# Editing a minibinder against a Bacteroidota zinc ribbon domain-containing protein

Target: MDKDRIKYILKYYSYLMTEKESAAWRHWKSIYKIKGSQSSLNQKNSKIKILLKKGWVTENVEILNLLDNGIDEFEKKTAIRIDKENKINYNYCPKCGKLTRTPKAKQCRYCRYEWH

Starting binder: MTPEQEKQVEELIEIIKKQKPGLSPEKEERYRKGLRKIMKKLEEEGFEGEYIKNPATFLRILFAGNKEFMEEHLEEALN

Predicted complex (target, then binder):
């Protein structure tokens, strides 16, 4: 599956994630926000404690195991599962055939063709 | 290090190997030493185990899906 379809599915069809997939993706994004700060590991532990209480991160091994091969592989596997198990409406430009940014777009951002 | 902590180090190493296929035995051992050092330092600085029981669980949570971030901390720990 190409990166454009992965991004499209994760942006507009993330509601089709399982509970464990949603929790893993939320966990990774929550940690990503922390890693950008100039904080010590003990300061990060304090932040993670708060995020754990709020349910933004988890210690559940089954959920953490979804991330074992990295975020890119997790997102790819999740998008493939969603595509396999659902009818995804890929909004392709009828002129150039490239995937549009949104399911409801009426203009191609690449060739500027418009449809109604 | 307790036998349980050594088991936890090995579990973390297996996760690292999944994110870094082809990791050399020398680099693997270097990361093992880094993990031990970080875990020991966290214990010595008074790791609070109320919600996160031990340093290994903390590192599991922190490094999940974040291989470059993990590598930076492991290398930093050995300097």
């Amino acid at each position: 599956m190409d990166k454009d379809r992965i991004k499209y599915i994760l942006k507009y069809y993330s509601y089709l994630m399982t509970e464990k997939e949603s929790a893993a993706w939320r966990h990774w994004k929550s940690i990503y926000k922390i890693k950008g700060s100039q904080s010590s590991l003990n300061q990060k532990n304090s932040k993670i404690k708060i995020l754990l209480k709020k349910g933004w991160v988890t210690e559940n091994v089954e959920i953490l195991n979804l991330l074992d091969n990295g975020i890119d592989e997790f997102e790819k596997k999740t998008a493939i599962r969603i595509d396999k198990e659902n009818k995804i409406n890929y909004n392709y430009c009828p002129k150039c055939g490239k995937l549009t940014r949104t399911p409801k777009a009426k203009q191609c951002r690449y060739c500027r063709y418009e449809w109604h | 290090m307790t036998p349980e902590q050594e088991k936890q180090v090995e579990e973390l190493i297996e996760i690292i190997k999944k994110q870094k296929p082809g990791l050399s035995p020398e680099k693997e051992e270097r990361y093992r030493k880094g993990l031990r050092k970080i875990m020991k330092k966290l214990e010595e600085e008074g790791f609070e185990g109320e919600y996160i029981k031990n340093p290994a669980t903390f590192l599991r949570i922190l490094f999940a899906g974040n291989k470059e971030f993990m590598e930076e901390h492991l290398e930093e720990a050995l300097n």

The target's site is largely helical. It mixes hydrophobic residues (Trp28, Ile31, Leu41, Ile48, Leu67) with charged ones (Lys44, Lys49, Glu59, Asp68). All structures and outcomes here are computed, with no laboratory measurement behind them. Each mutant is built on the running best and compared with it, and its edits carry forward only if it does better.

## Tyr51Leu

The binder's loop residue Tyr51 rests against target Lys49 and Lys53. Does the binder bind better with leucine here?

Prediction: No, about the same. Leucine keeps only Lys53, but binder Ile52 picks up Lys49, perhaps compensating.

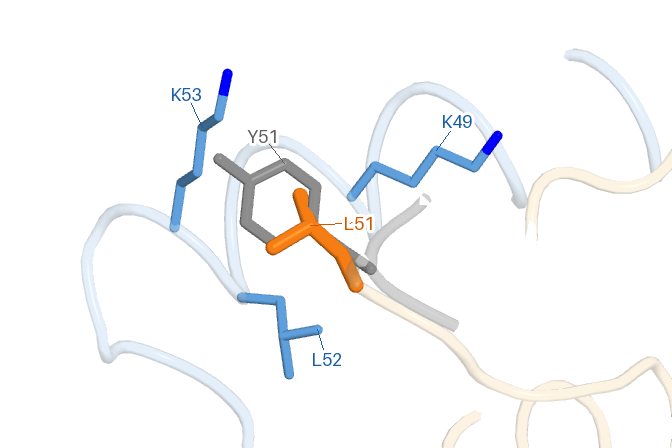
Tyr51Leu near target Lys49, Leu52 and Lys53, with the old side chain gray, the new orange and the target's residues blue. The close-ups each come from a single predicted structure, whose polar contacts are dashed; a bond that most other predictions lack is treated as absent in the text.

## Lys18Tyr + Glu45Gln + Asn66Ala

Binder Lys18 forms a salt bridge with target Asp68, while Glu45 and Asn66 hydrogen-bond to target Asn42 and Trp28 respectively. Which way does affinity shift?

Prediction: Sharply downward. Tyr18 hydrogen-bonds to target Asn69 and Gln45 keeps Asn42, but the salt bridge disappears and Ala66 only grazes Trp28. Either loss could contribute.

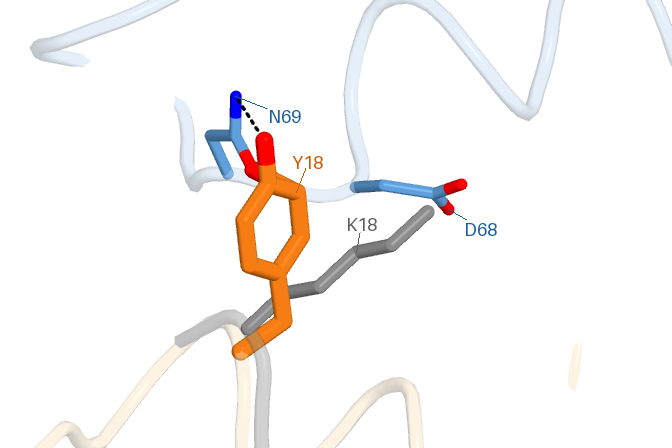
Lys18Tyr beside target Asp68 and Asn69.

## Glu50Asp

Binder Glu50, in a loop, has no lasting target contact. What happens to affinity when it is shortened?

Prediction: Affinity holds steady. Aspartate keeps the charge and likewise finds no stable partner.

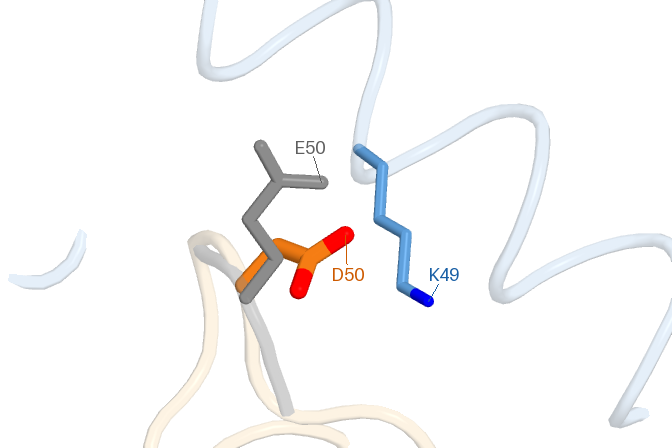
Glu50Asp near target Lys49.

## Ala64Lys + Asn66Arg + Phe69Trp

Binder Ala64 touches target Leu67, Asn66 bonds to Trp28, and Phe69 lies against Lys35 and Lys44. Keep or toss?

Prediction: Toss; binding worsens greatly. No reliable bound arrangement emerges. Three larger side chains may crowd the interface, though no single edit can be blamed.

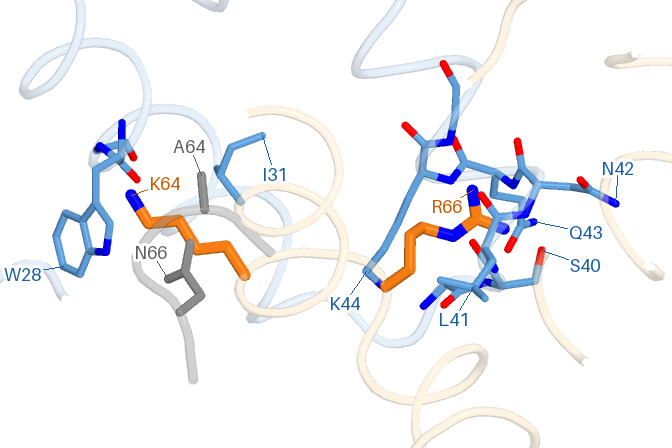
Ala64Lys and Asn66Arg overlaid on the earlier pose, with target residues including Trp28, Ile31 and Leu41.

## Ala64Leu

Only the binder's loop alanine against target Leu67 changes. Is binding better with leucine?

Prediction: No, far worse. The complex cannot be modelled with confidence. Leucine suits a hydrophobic neighbor chemically, so its size is the likely problem.

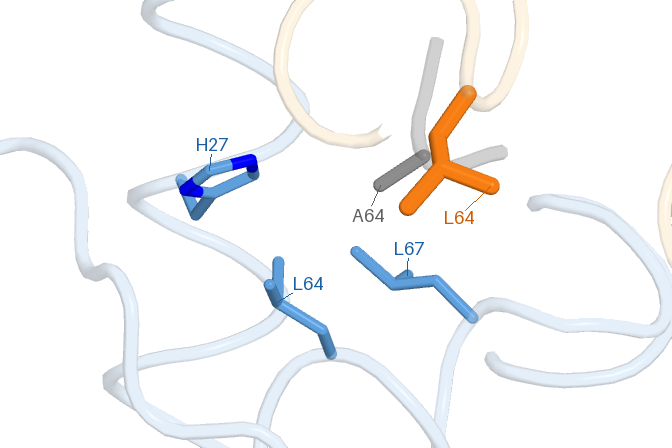
Ala64Leu with target His27, Leu64 and Leu67.

## Glu50Asp + Ile52Val + His73Gln

Binder Glu50 lacks a steady partner, Ile52 packs against target Ile48 and Leu52, and His73 against Leu41. In which direction does affinity move?

Prediction: Upward, making this the running best. Asp50 now forms a salt bridge with target Lys49, while Val52 and Gln73 make only light contacts. Binder Gly65 gains a backbone hydrogen bond with target Ile71. Since Glu50Asp alone was neutral, the gain seems to need at least one companion edit.

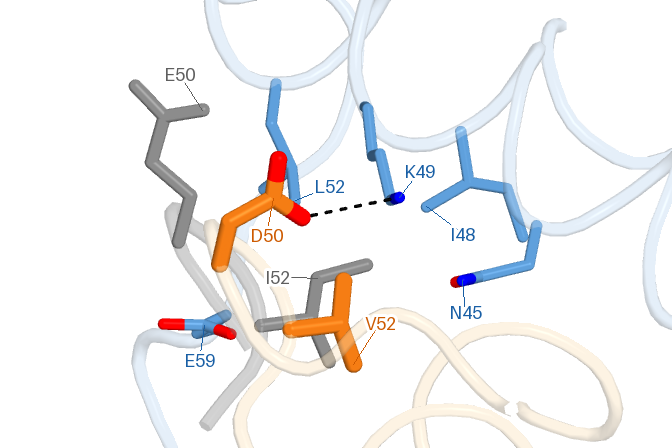
Ile52Val and Glu50Asp with target Asn45, Ile48, Lys49, Leu52 and Glu59.

## Lys53Asn

The binder's loop residue Lys53 just brushes target Glu59. What does asparagine do to affinity?

Prediction: Affinity falls. Asn53 has no steady contact, and binder Glu48 loses its salt bridge to target Lys49. The lysine may offer charge attraction to Glu59 or help position the loop.

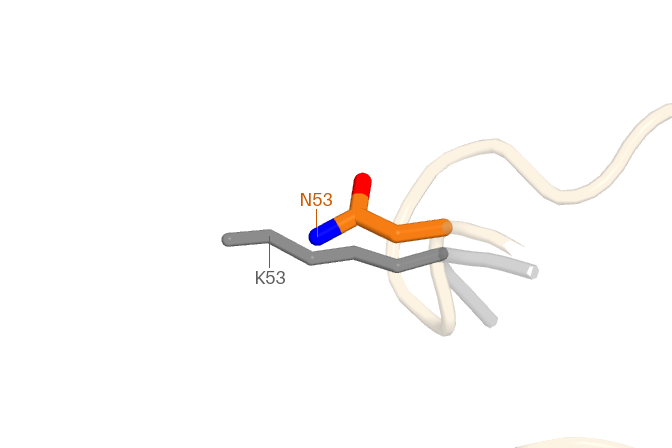
Lys53Asn, with no target residue near enough to draw.

## Leu42Val + Glu48Ile + Asp50His

Binder Leu42 packs against target Leu41 and Asn42, while Glu48 and Asp50 both pair with target Lys49. Keep or toss?

Prediction: Toss; binding is much weaker. None of the new residues holds a target contact. Removing both acids around Lys49 is a plausible cause, though the shorter Val42 may share the blame.

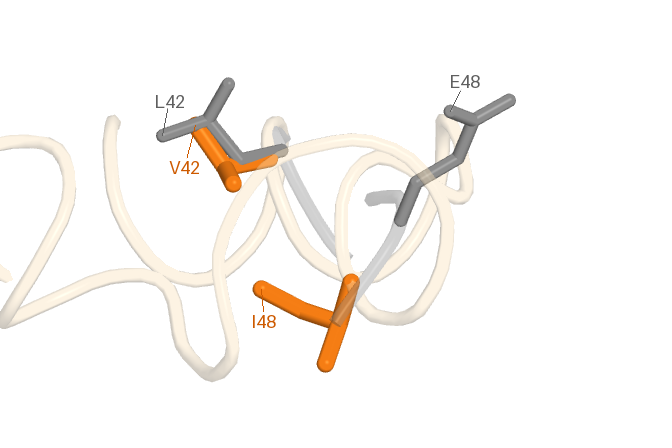
Glu48Ile and Leu42Val, with the old binder overlaid on the new pose and no target residue in drawing range.

## Leu62Gln

Leu62, in the binder's third helix, packs against target Ile48. Does glutamine improve binding?

Prediction: No, it is worse. Gln62 reaches both Ile48 and Leu41, but a polar amide probably suits these hydrophobic partners poorly.

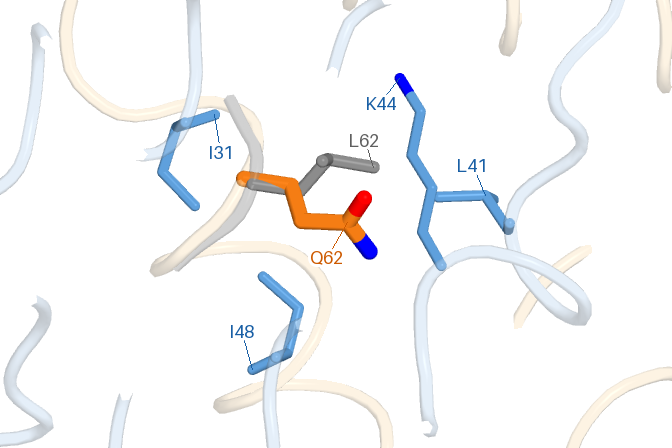
Leu62Gln among target Ile31, Leu41, Lys44 and Ile48.

## Leu62Ala

The same binder leucine on target Ile48 now becomes alanine. Which way does affinity go?

Prediction: Steeply downward. Ala62 scarcely reaches target Ile31 and Ile48. Together with the glutamine mutant, this suggests the position needs both bulk and hydrophobicity.

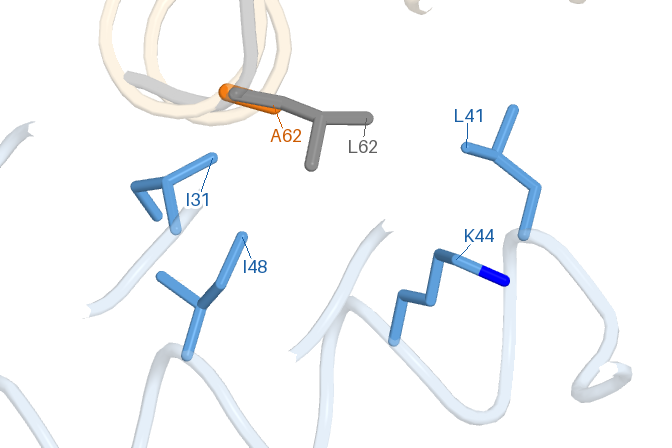
Leu62Ala among target Ile31, Leu41, Lys44 and Ile48.

## Arg60Phe

Arg60, in the binder's third helix, packs against target Leu64, hydrogen-bonds to Asn65 and forms a salt bridge with Asp68. What happens to affinity with phenylalanine?

Prediction: Affinity falls sharply, and no dependable pose remains. A phenyl ring supplies neither charge nor hydrogen bond donors, which likely explains the loss.

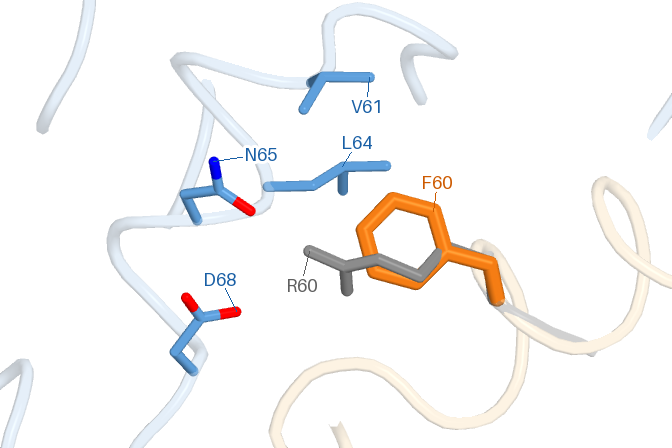
Arg60Phe with target Val61, Leu64, Asn65 and Asp68.

## Asp50Ser

Binder Asp50 makes a salt bridge with target Lys49. Serine: keep or toss?

Prediction: Toss; binding worsens. Neutral Ser50 barely meets Lys49, suggesting that the charge matters now that the loop engages this lysine.

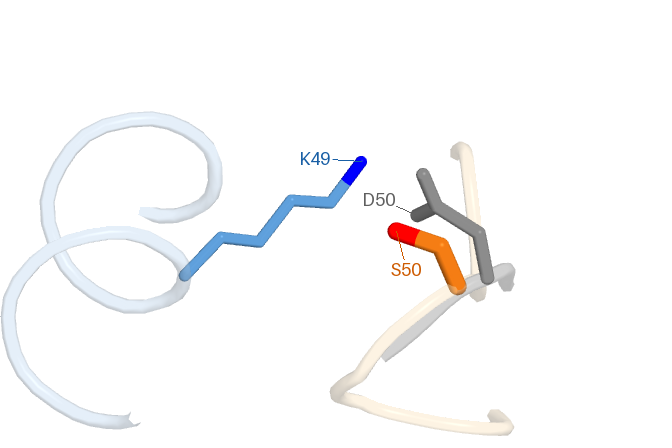
Asp50Ser beside target Lys49.

## Gly65Tyr

The binder's loop residue Gly65 hydrogen-bonds through its backbone to target Trp28 and Ile71. Is binding better with tyrosine?

Prediction: No, much worse. The binder finds no convincing placement. Glycine probably permits a close approach or backbone turn that tyrosine cannot.

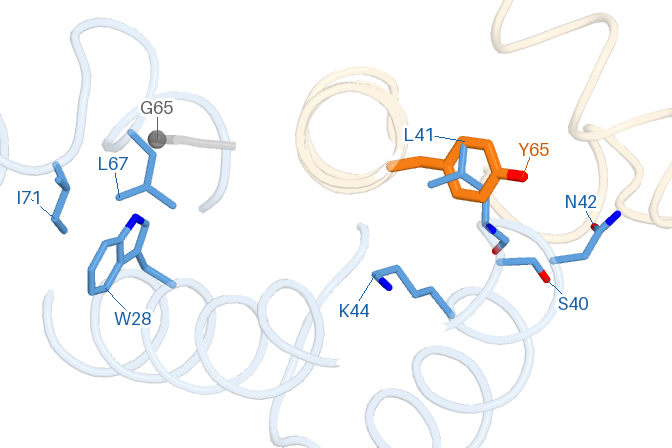
Gly65Tyr overlaid on the earlier pose, with target residues including Trp28, Leu67 and Ile71.

## Phe58Leu

Phe58, in the binder's third helix, lies against target Leu41, Lys44, Asn45 and Ile48. Which way does leucine shift affinity?

Prediction: Upward, so this mutant becomes the running best. Leu58 keeps only Asn45 and Ile48, and binder Gly65 loses its bond to Ile71. However, binder Leu62 gains target Ile31, and Asn66 regains its hydrogen bond to Trp28. The smaller side chain may let the helix settle more comfortably.

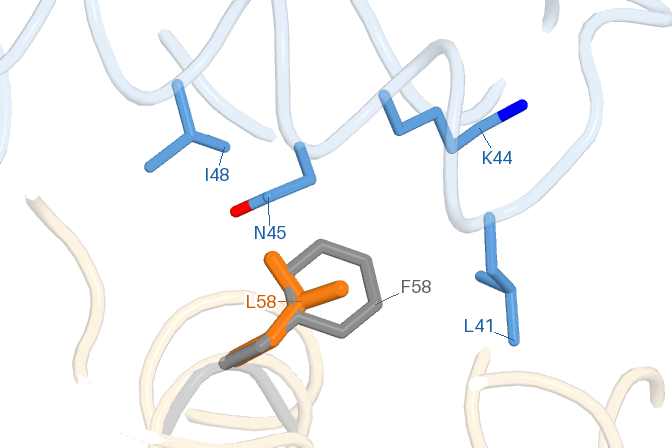
Phe58Leu with target Leu41, Lys44, Asn45 and Ile48.

## Phe47Leu + Ala64Tyr + Phe69Glu

Binder Phe47 touches target Asn45, Ala64 touches Leu67, and Phe69 lies against Lys35 and Lys44. What happens to affinity?

Prediction: Affinity drops heavily. Leu47 keeps Asn45, Tyr64 adds a hydrogen bond to target Asp68, and Glu69 pairs with Lys44. Yet binder Glu45 loses its bond to Asn42, and Glu48 its salt bridge to Lys49. Bulk at position 64 may displace the binder, but this mutant cannot isolate that effect.

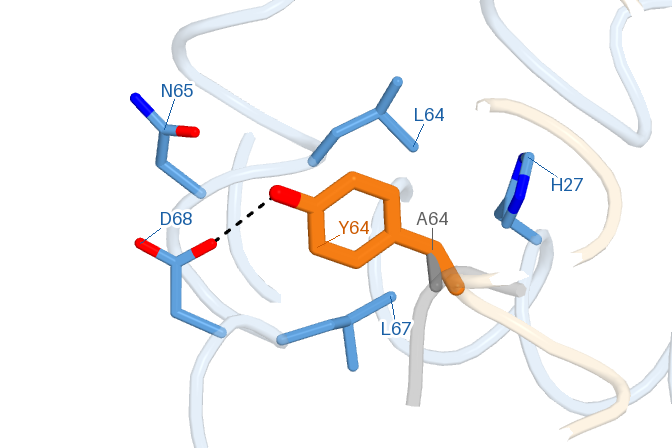
Ala64Tyr with target His27, Leu64, Asn65, Leu67 and Asp68.

## Leu59Tyr

Leu59, in the binder's third helix, only skims target Leu41. Tyrosine: keep or toss?

Prediction: Toss; binding suffers badly. Tyr59 holds no target contact, and binder Leu42 and Glu45 both lose target Asn42. So slight an original contact hardly explains the drop; the binder's own packing may be disturbed.

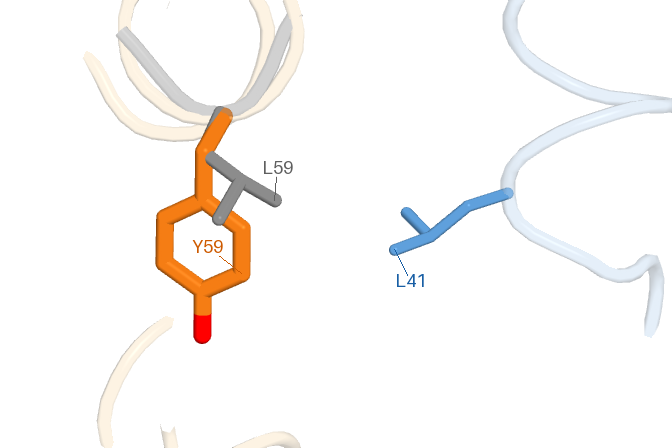
Leu59Tyr near target Leu41.

## What this target wants

The overall best carries Glu50Asp + Ile52Val + Phe58Leu + His73Gln. It has a confidently modelled interface and is predicted to bind far better than the start.

Final binder: MTPEQEKQVEELIEIIKKQKPGLSPEKEERYRKGLRKIMKKLEEEGFEGDYVKNPATLLRILFAGNKEFMEEQLEEALN

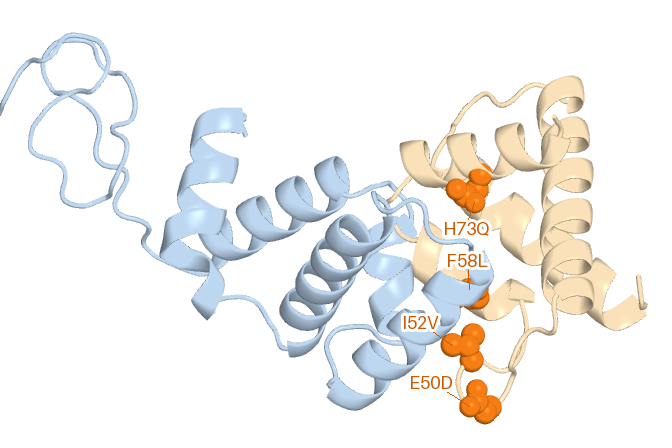
The final complex, with the target pale blue, the binder pale orange and the changed side chains as orange spheres.

The predictions favor a hydrophobic center around target Ile48, formed by binder Leu58, Ile61 (never varied) and Leu62. Leucine does better than phenylalanine at 58, and better than glutamine or alanine at 62.

Around that center, they favor complementary charges: binder Arg60 toward target Asp68, Asp50 toward Lys49, and Lys53 near Glu59. Binder Lys18 and Glu48 add salt bridges to Asp68 and Lys49, though neither was edited alone.

Near target Leu67 and Trp28, the predictions favor keeping binder Ala64 and Gly65 small. They argue against bulk in that loop, tyrosine at binder position 59, and removing the charges that face the target.